# Designing a minibinder against pyrrolidone-carboxylate peptidase

A phenylalanine on a β-strand offers a binder a broad, nonpolar ring to rest against on pyrrolidone-carboxylate peptidase from Streptococcus pyogenes. The site also includes aliphatic side chains on strands and polar and charged residues in loops. All structures and effects on binding described here are computed, not measured.

Target sequence: MKILVTGFDPFGGEAINPALEAIKKLPATIHGAEIKYIEVPTVFQKSADVLQQHIESFQPDAVLCIGQAGGRTGLTPERVAINQDDARIPDNEGNQPIDTPIRADGKAAYFSTLPIKAMVAAIHQAGLPASVSNTAGTFVCNHLMYQALYLVDKYCPNAKAGFMHIPFMMEQVVDKPNTAAMNLDDITRGIEAAIFAIVDFKDRSDLKRVGGATH

Starting binder, 63 residues: QYTVEELEALLRAVEDEYSRARPRGDFYNSDDDNYYNAAEDLRDLAKLIRVLREMLREARRQQ

Predicted starting complex, target first:
Amino acid sequence: MKILVTGFDPFGGEAINPALEAIKKLPATIHGAEIKYIEVPTVFQKSADVLQQHIESFQPDAVLCIGQAGGRTGLTPERVAINQDDARIPDNEGNQPIDTPIRADGKAAYFSTLPIKAMVAAIHQAGLPASVSNTAGTFVCNHLMYQALYLVDKYCPNAKAGFMHIPFMMEQVVDKPNTAAMNLDDITRGIEAAIFAIVDFKDRSDLKRVGGATH
Amino acid sequence: QYTVEELEALLRAVEDEYSRARPRGDFYNSDDDNYYNAAEDLRDLAKLIRVLREMLREARRQQ
């Protein structure tokens, strides 16, 4: 089994991106699956162009895109990506699309085809916080999730794809009072547990249990 | 691809989440970080609800 994992380059004047730092620490093999990680630019469309090149060349069985969502308290596999860019700030190349379709001829949304409930369960078993999210946003993270699902549907139709958000790492919040963070090694362990679940569930239906918030 | 039943169940769950989040989104002015995060979540949920309703209308037409 071959798994492609992505992390974004640093954004917003930050020297690091915790998604990229965590995936650099992943072992080359998890649960018998070959792991390849790539860096993608924090840029609308260009992130997807890089991803497409690696989908075509590597022919993965699963694609897990990882990005940071500041303020979250745990790892959050995303349920759905919607076909809309609506950026509150510019990306790393100054693009700021407003209410713009990602694919003009594409579906209104794509649901993750990863076993997101099994991923949450595996992260919990590792002793780490996780939940399923319905709020991937409308910035480069939602954009890449939508594009990943579009691209596997088109070029690698037996592959599964999805996105997981991770919180701040501790170094990012030293001077940010009342801001949630996780230690980078724990984030990495959570990602490894999520990937273990992806391998375990490659030929199984996802878990049927409560995975969302009920606030 | 998605059944009417699946879309109806997901739409209900997301609408319930939106209703529970709405009081926090309207509670403070824009300078509160907690208020700001709640308003962003509310906006994202509203967009998802609109998308799910469109998909559900399309799925019902194809039955």

The binder meets the target mainly through two helices. Helix 1 lies against target Arg79, Phe111 and Asn134, while helix 2 runs from target Arg88 and Asp86 past Thr135, Val80 and Ile82 to Phe111. Each round mutates the reference, the best design so far, and is compared with it.

Round 1. Leu48→Val shortens a helix 2 side chain that rests on target Val80 and Asn134. The modelled interface improves, and this design becomes the reference. Valine touches target Val80 and Thr135, and the binder shifts: its Leu7 reaches target Phe111, its Leu45 meets Asn134 and its Lys47 hydrogen-bonds to Thr138, although its Arg43 loses a salt bridge to Asp86. The smaller side chain probably lets the helices settle more snugly.

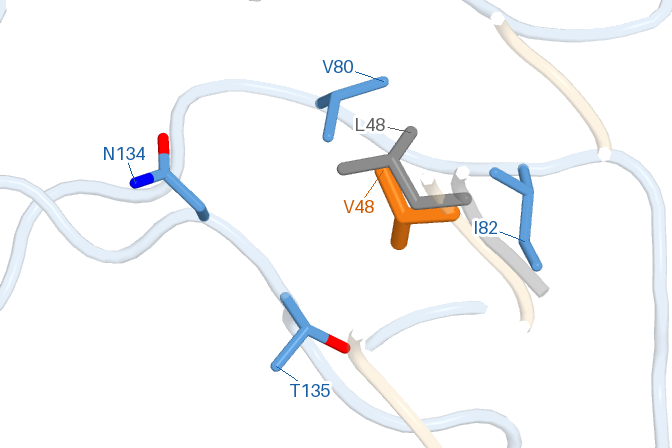
Leu48→Val, with the old side chain in gray, the new one in orange and target Val80, Ile82, Asn134 and Thr135 in blue. These views use one predicted model apiece and draw its polar contacts as dashes; only those that persist from model to model count as bonds in the text.

Round 2. Lys47→Tyr replaces a helix 2 lysine that forms a salt bridge with target Asp86, hydrogen-bonds to Thr138 and sits near the like charge of Arg88. The mutation is predicted to impair binding and is dropped. Tyrosine lies against target Ile82 and Thr138 and hydrogen-bonds to Asp86. Despite these contacts, a rigid ring may fit this partly polar spot less well than a flexible chain.

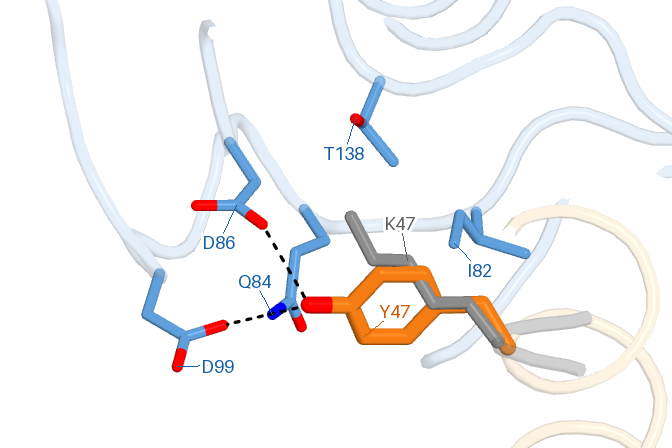
Lys47→Tyr beside target Ile82, Gln84, Asp86 and Thr138.

Round 3. Leu45→Tyr puts an aromatic ring on helix 2 where leucine contacts target Asn134 and Thr135. The modelled interface deteriorates, so leucine stays. Tyrosine keeps only the Thr135 contact, and the binder moves, with its Met55 trading target Ala108 for Phe111. The ring may be too large to lie against this loop without displacing the helix.

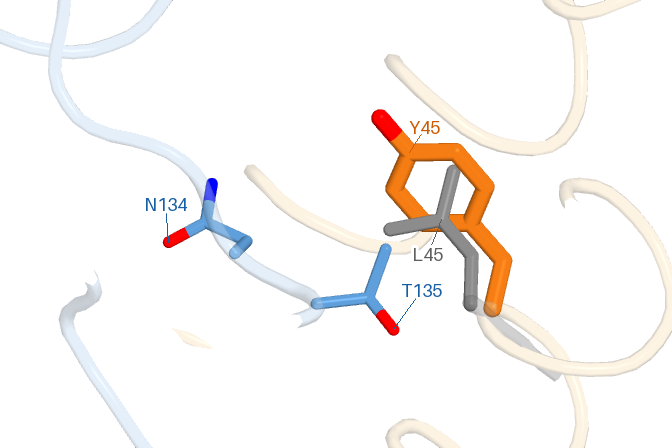
Leu45→Tyr with target Asn134 and Thr135.

Round 4. Glu17→Pro changes a helix 1 residue that hydrogen-bonds to target Asn134. Proline is predicted to impair binding and is not kept. It makes no lasting contact with the target, and as the binder shifts, its Leu7 leaves target Phe111 and its Leu10 leaves Arg79. Both the lost hydrogen bond and proline's tendency to distort helices could contribute.

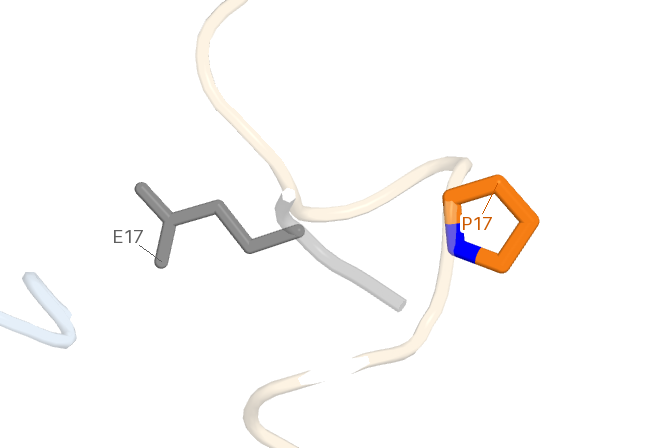
Glu17→Pro, with the old binder laid onto the new pose and no target residue near enough to draw.

Round 5. Lys47→Ile places a β-branched hydrocarbon where the binder's lysine pairs with target Asp86 and bonds to Thr138. The modelled interface deteriorates, and the reference stands. Isoleucine touches target Ile82, and binder Arg43 regains its salt bridge to Asp86, but binder Val48 loses target Val80. Branching close to the backbone may disturb the neighboring packing.

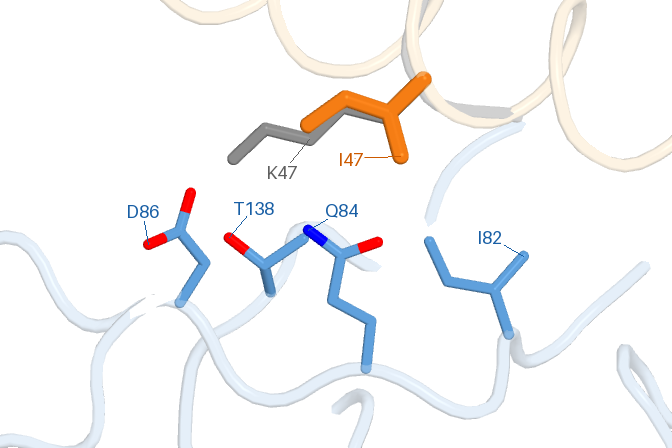
Lys47→Ile among target Ile82, Gln84, Asp86 and Thr138.

Round 6. Glu40→Arg reverses the charge of a helix 2 residue that leans on target Arg88 and forms a salt bridge with it. Predicted binding is about the same, and glutamate is retained. The new arginine only grazes target Gly70 and Arg88. The salt bridge seems to contribute little, perhaps because water competes for both charges.

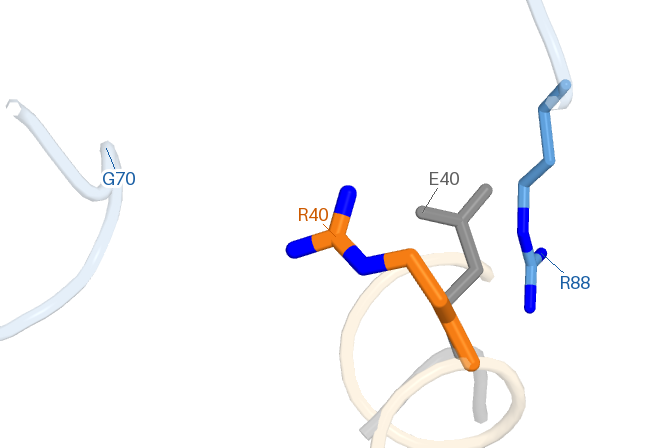
Glu40→Arg near target Gly70 and Arg88.

Round 7. Val48→Lys introduces a long, charged side chain where the binder's valine sits against target Val80 and Thr135. The modelled interface deteriorates sharply, and the mutation is discarded. The binder can no longer be placed reliably, so its new contacts are unknown. A likely cause is the cost of burying a charge in a tight, largely nonpolar space.

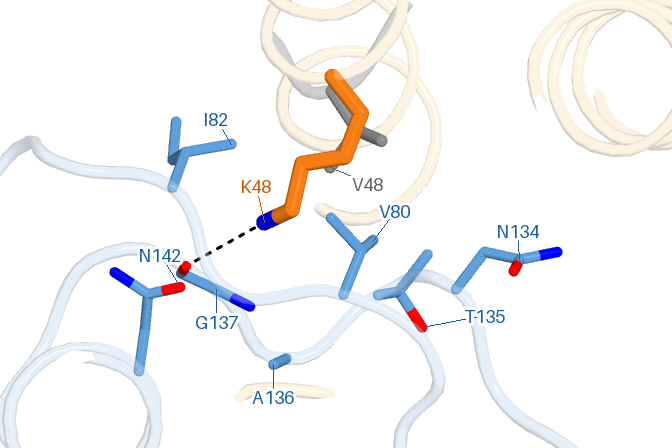
Val48→Lys with target residues including Val80, Ile82, Asn134 and Thr135.

Round 8. Ala13→Gly and Lys47→Gln are made together. The alanine, on helix 1, just brushes target Asn134, while the lysine bonds to Asp86 and Thr138. The modelled interface is about as good as before, and neither mutation is carried forward. Glycine still brushes Asn134, and glutamine makes only faint contact with target Ile82 and Asp86. Unless the two effects cancel, the salt bridge to Asp86 appears dispensable.

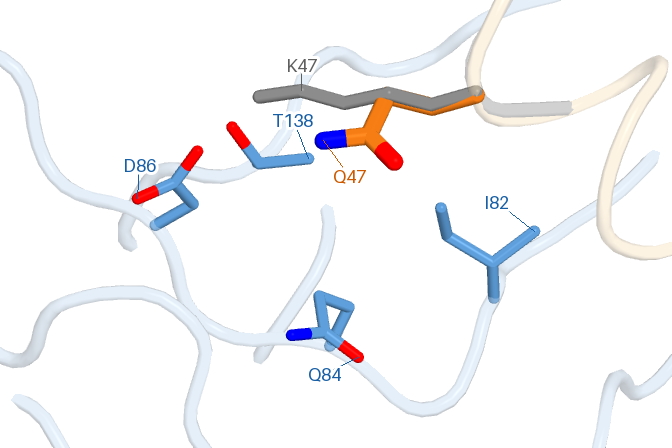
Lys47→Gln with target Ile82, Gln84, Asp86 and Thr138.

Round 9. Leu45→Phe and Val51→Leu enlarge two helix 2 residues, the first lying on target Asn134 and Thr135, the second on Ile82 and Ala108. The pair is predicted to impair binding severely, and both are dropped. No dependable bound arrangement emerges. Crowding along the helix face is plausible and would agree with the tyrosine in round 3, but neither mutation can be blamed individually.

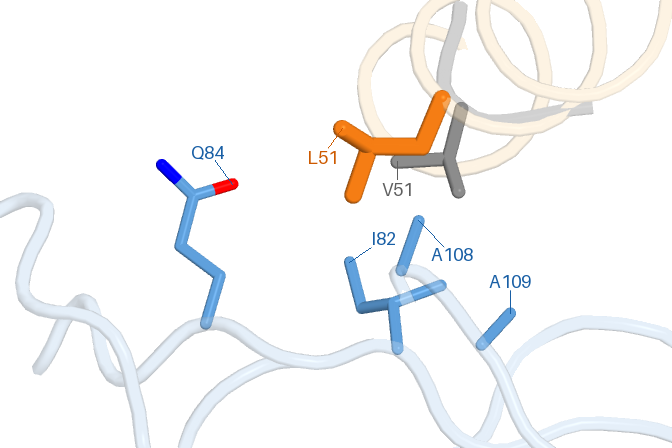
Val51→Leu beside target Ile82, Gln84, Ala108 and Ala109.

Round 10. Leu10→Phe alters a helix 1 residue in contact with target Arg79 and Phe111. The mutation is predicted to improve binding and joins Val48 in the reference. The new ring rests on Phe111 without the Arg79 contact, and binder Lys47 loses its hydrogen bond to target Thr138. Favorable packing between the two aromatic rings may outweigh those losses.

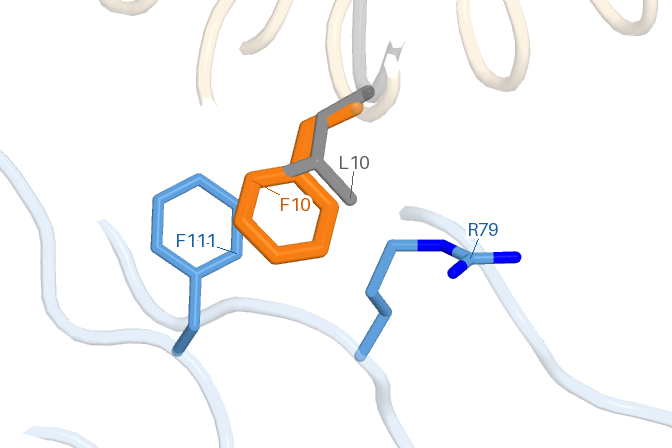
Leu10→Phe with target Arg79 and Phe111.

Round 11. Asp44→His exchanges a helix 2 residue that lies against target Thr135 and Gly137. Predicted binding hardly changes, so aspartate remains. Histidine keeps both contacts and adds a hydrogen bond to the Gly137 backbone. Binder Tyr2 reaches target Lys107 and binder Lys47 bonds to Gln84, while binder Leu7, Glu40 and Val48 lose their packing against target Phe111, Arg88 and Thr135, respectively. The gains and losses apparently balance.

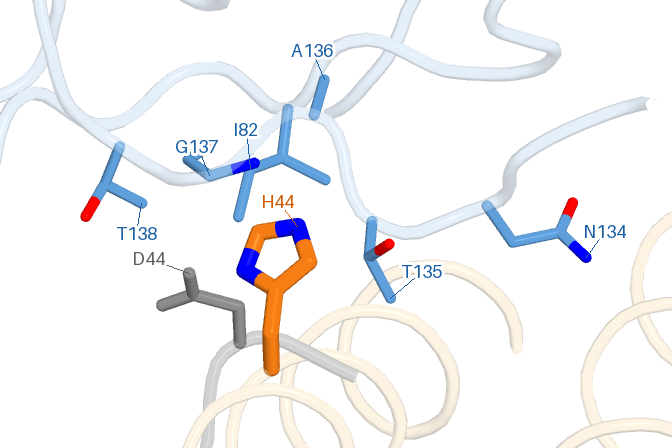
Asp44→His with target Ile82 and the stretch from Asn134 to Thr138.

Round 12. Phe10→Gly and Val14→Thr both change helix 1, where the phenylalanine rests on target Phe111 and the valine on Asn134. The modelled interface improves, and both mutations enter the reference. Glycine scarcely reaches target Arg79 and Phe111, while threonine keeps the Asn134 contact. Binder Tyr2 now meets target Tyr110, binder Ala13 meets Arg79, and binder Glu17 hydrogen-bonds to the Asn134 backbone. Removing the ring may trade its packing for a closer approach of the helix, and threonine may suit the polar asparagine better than valine does. The two contributions cannot be separated.

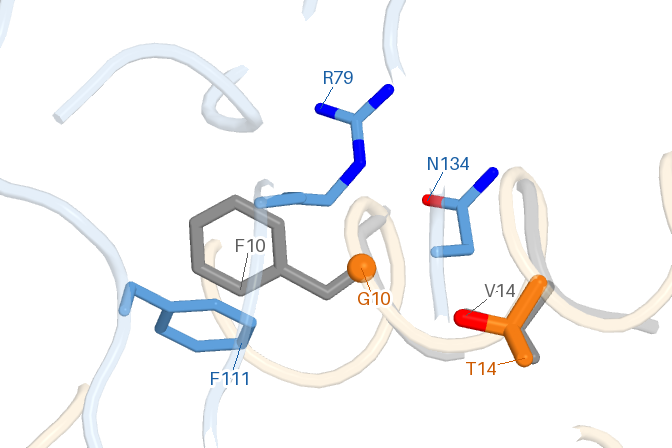
Phe10→Gly and Val14→Thr with target Arg79, Phe111 and Asn134.

Round 13. Val51→Thr swaps a methyl group for a hydroxyl where helix 2 touches target Ile82 and Ala108. The modelled interface holds level, and valine stays. Threonine makes the same contacts, which suggests that a small, branched shape matters more here than being entirely nonpolar.

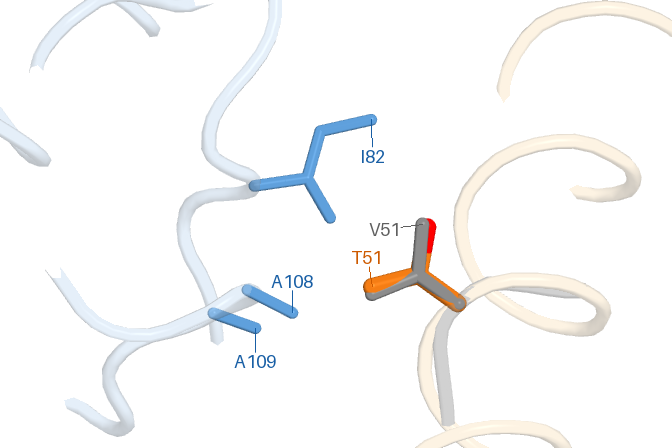
Val51→Thr beside target Ile82, Ala108 and Ala109.

Round 14. Asn37→Phe changes a binder loop residue that has no consistent contact with the target. Predicted binding is essentially unchanged, and the mutation is not adopted. The ring does reach a new patch, formed by target Gly70, Gly71 and Phe168. The contacts do not explain why this brings no benefit.

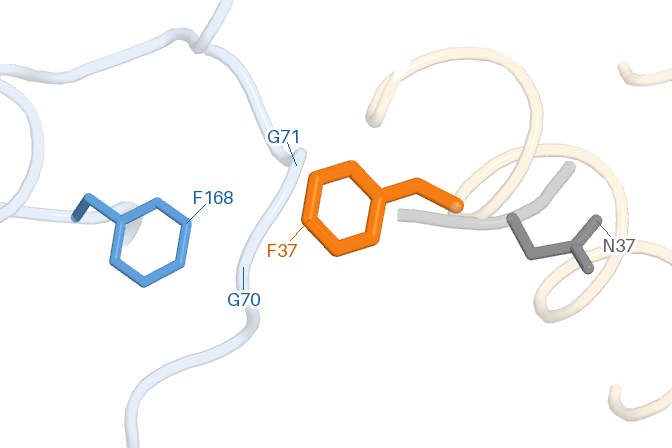
Asn37→Phe with target Gly70, Gly71 and Phe168.

Round 15. Lys47→Leu removes the charge from the binder residue that forms a salt bridge with target Asp86. The modelled interface fares about the same, and lysine is kept. Leucine lies against target Ile82 and Gln84, while binder Val48 loses a contact with Ile82. Leucine suits a helix better than isoleucine and may replace the salt bridge with packing, although the reference has also changed since round 5.

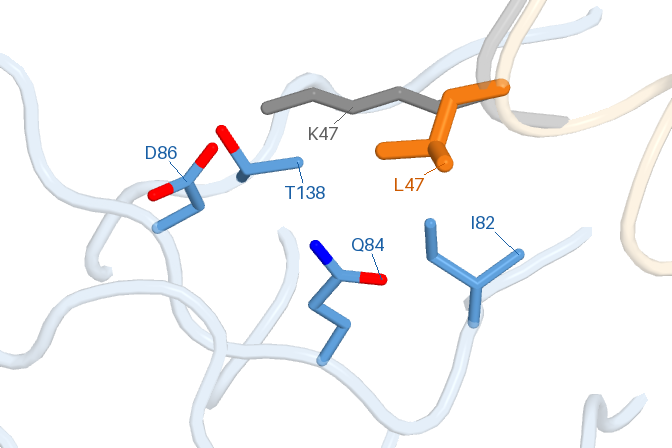
Lys47→Leu among target Ile82, Gln84, Asp86 and Thr138.

Round 16. Asn37→Phe and Asp44→His are combined. The binder's loop asparagine has no stable partner, while its aspartate touches target Thr135 and Gly137 and, in this reference, forms a salt bridge with Arg88. Predicted binding stays much as it was, and neither mutation is retained. Phenylalanine again meets target Gly70, Gly71 and Phe168. Histidine keeps the packing but gives up the salt bridge, and binder Lys47 gains a hydrogen bond to target Gln84. As with each mutation separately, added contacts yield no clear advantage.

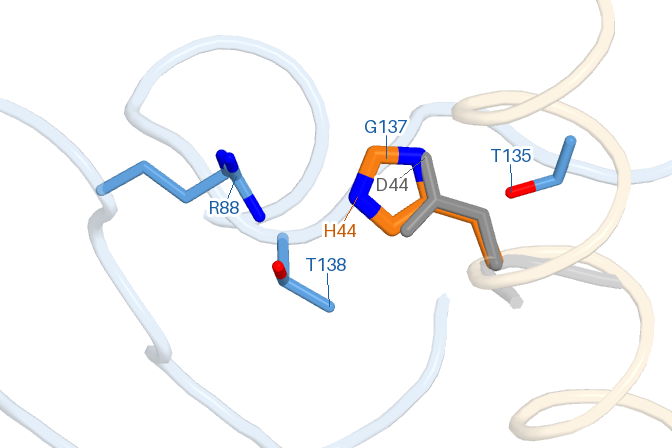
Asp44→His with target Arg88, Thr135, Gly137 and Thr138.

The best design overall comes from round 12. It carries Leu10→Gly, Val14→Thr and Leu48→Val relative to the start, and its interface is modelled with confidence and predicted to be far better.

Final binder: QYTVEELEAGLRATEDEYSRARPRGDFYNSDDDNYYNAAEDLRDLAKVIRVLREMLREARRQQ

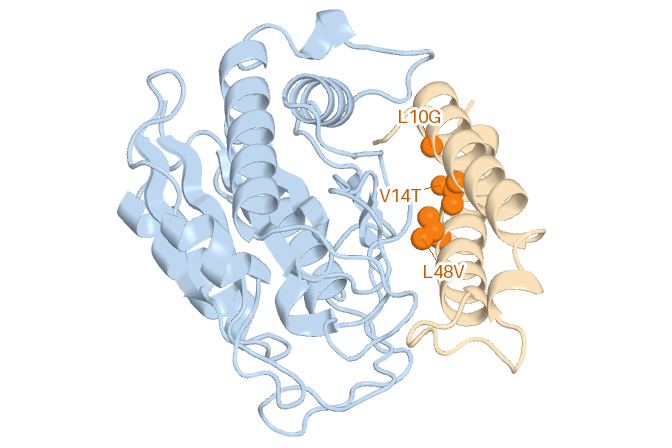
The whole final complex, with the target in pale blue, the binder in pale orange and the side chains that differ from the start as orange spheres.

The predictions favor a compact, mostly nonpolar face on helix 2. Binder Leu45 lies on target Asn134 and Thr135, Val48 on Ile82 and Thr135, and Val51 on Ile82 and Ala108. Binder Leu52 and Met55 extend this surface to target Phe111, Ala108 and Ala109. Valine is the best of the residues tried at position 48, and either valine or threonine serves at 51.

On helix 1, the favored arrangement has binder Ala13, Thr14 and Glu17 gathered around target Asn134, with the glutamate hydrogen-bonding to it. Binder Leu7 and the loop residue Tyr2 cover target Phe111. Position 10 has no simple size rule, since phenylalanine improves on leucine and glycine paired with Thr14 does better still.

The salt bridges appear less important. Binder position 40 tolerates arginine, 44 tolerates histidine, and 47 tolerates leucine or, alongside Gly13, glutamine, all without predicted gain. The predictions argue against tyrosine or isoleucine at 47, proline at 17 and tyrosine at 45, and most strongly against lysine at 48 or enlarging 45 and 51 together.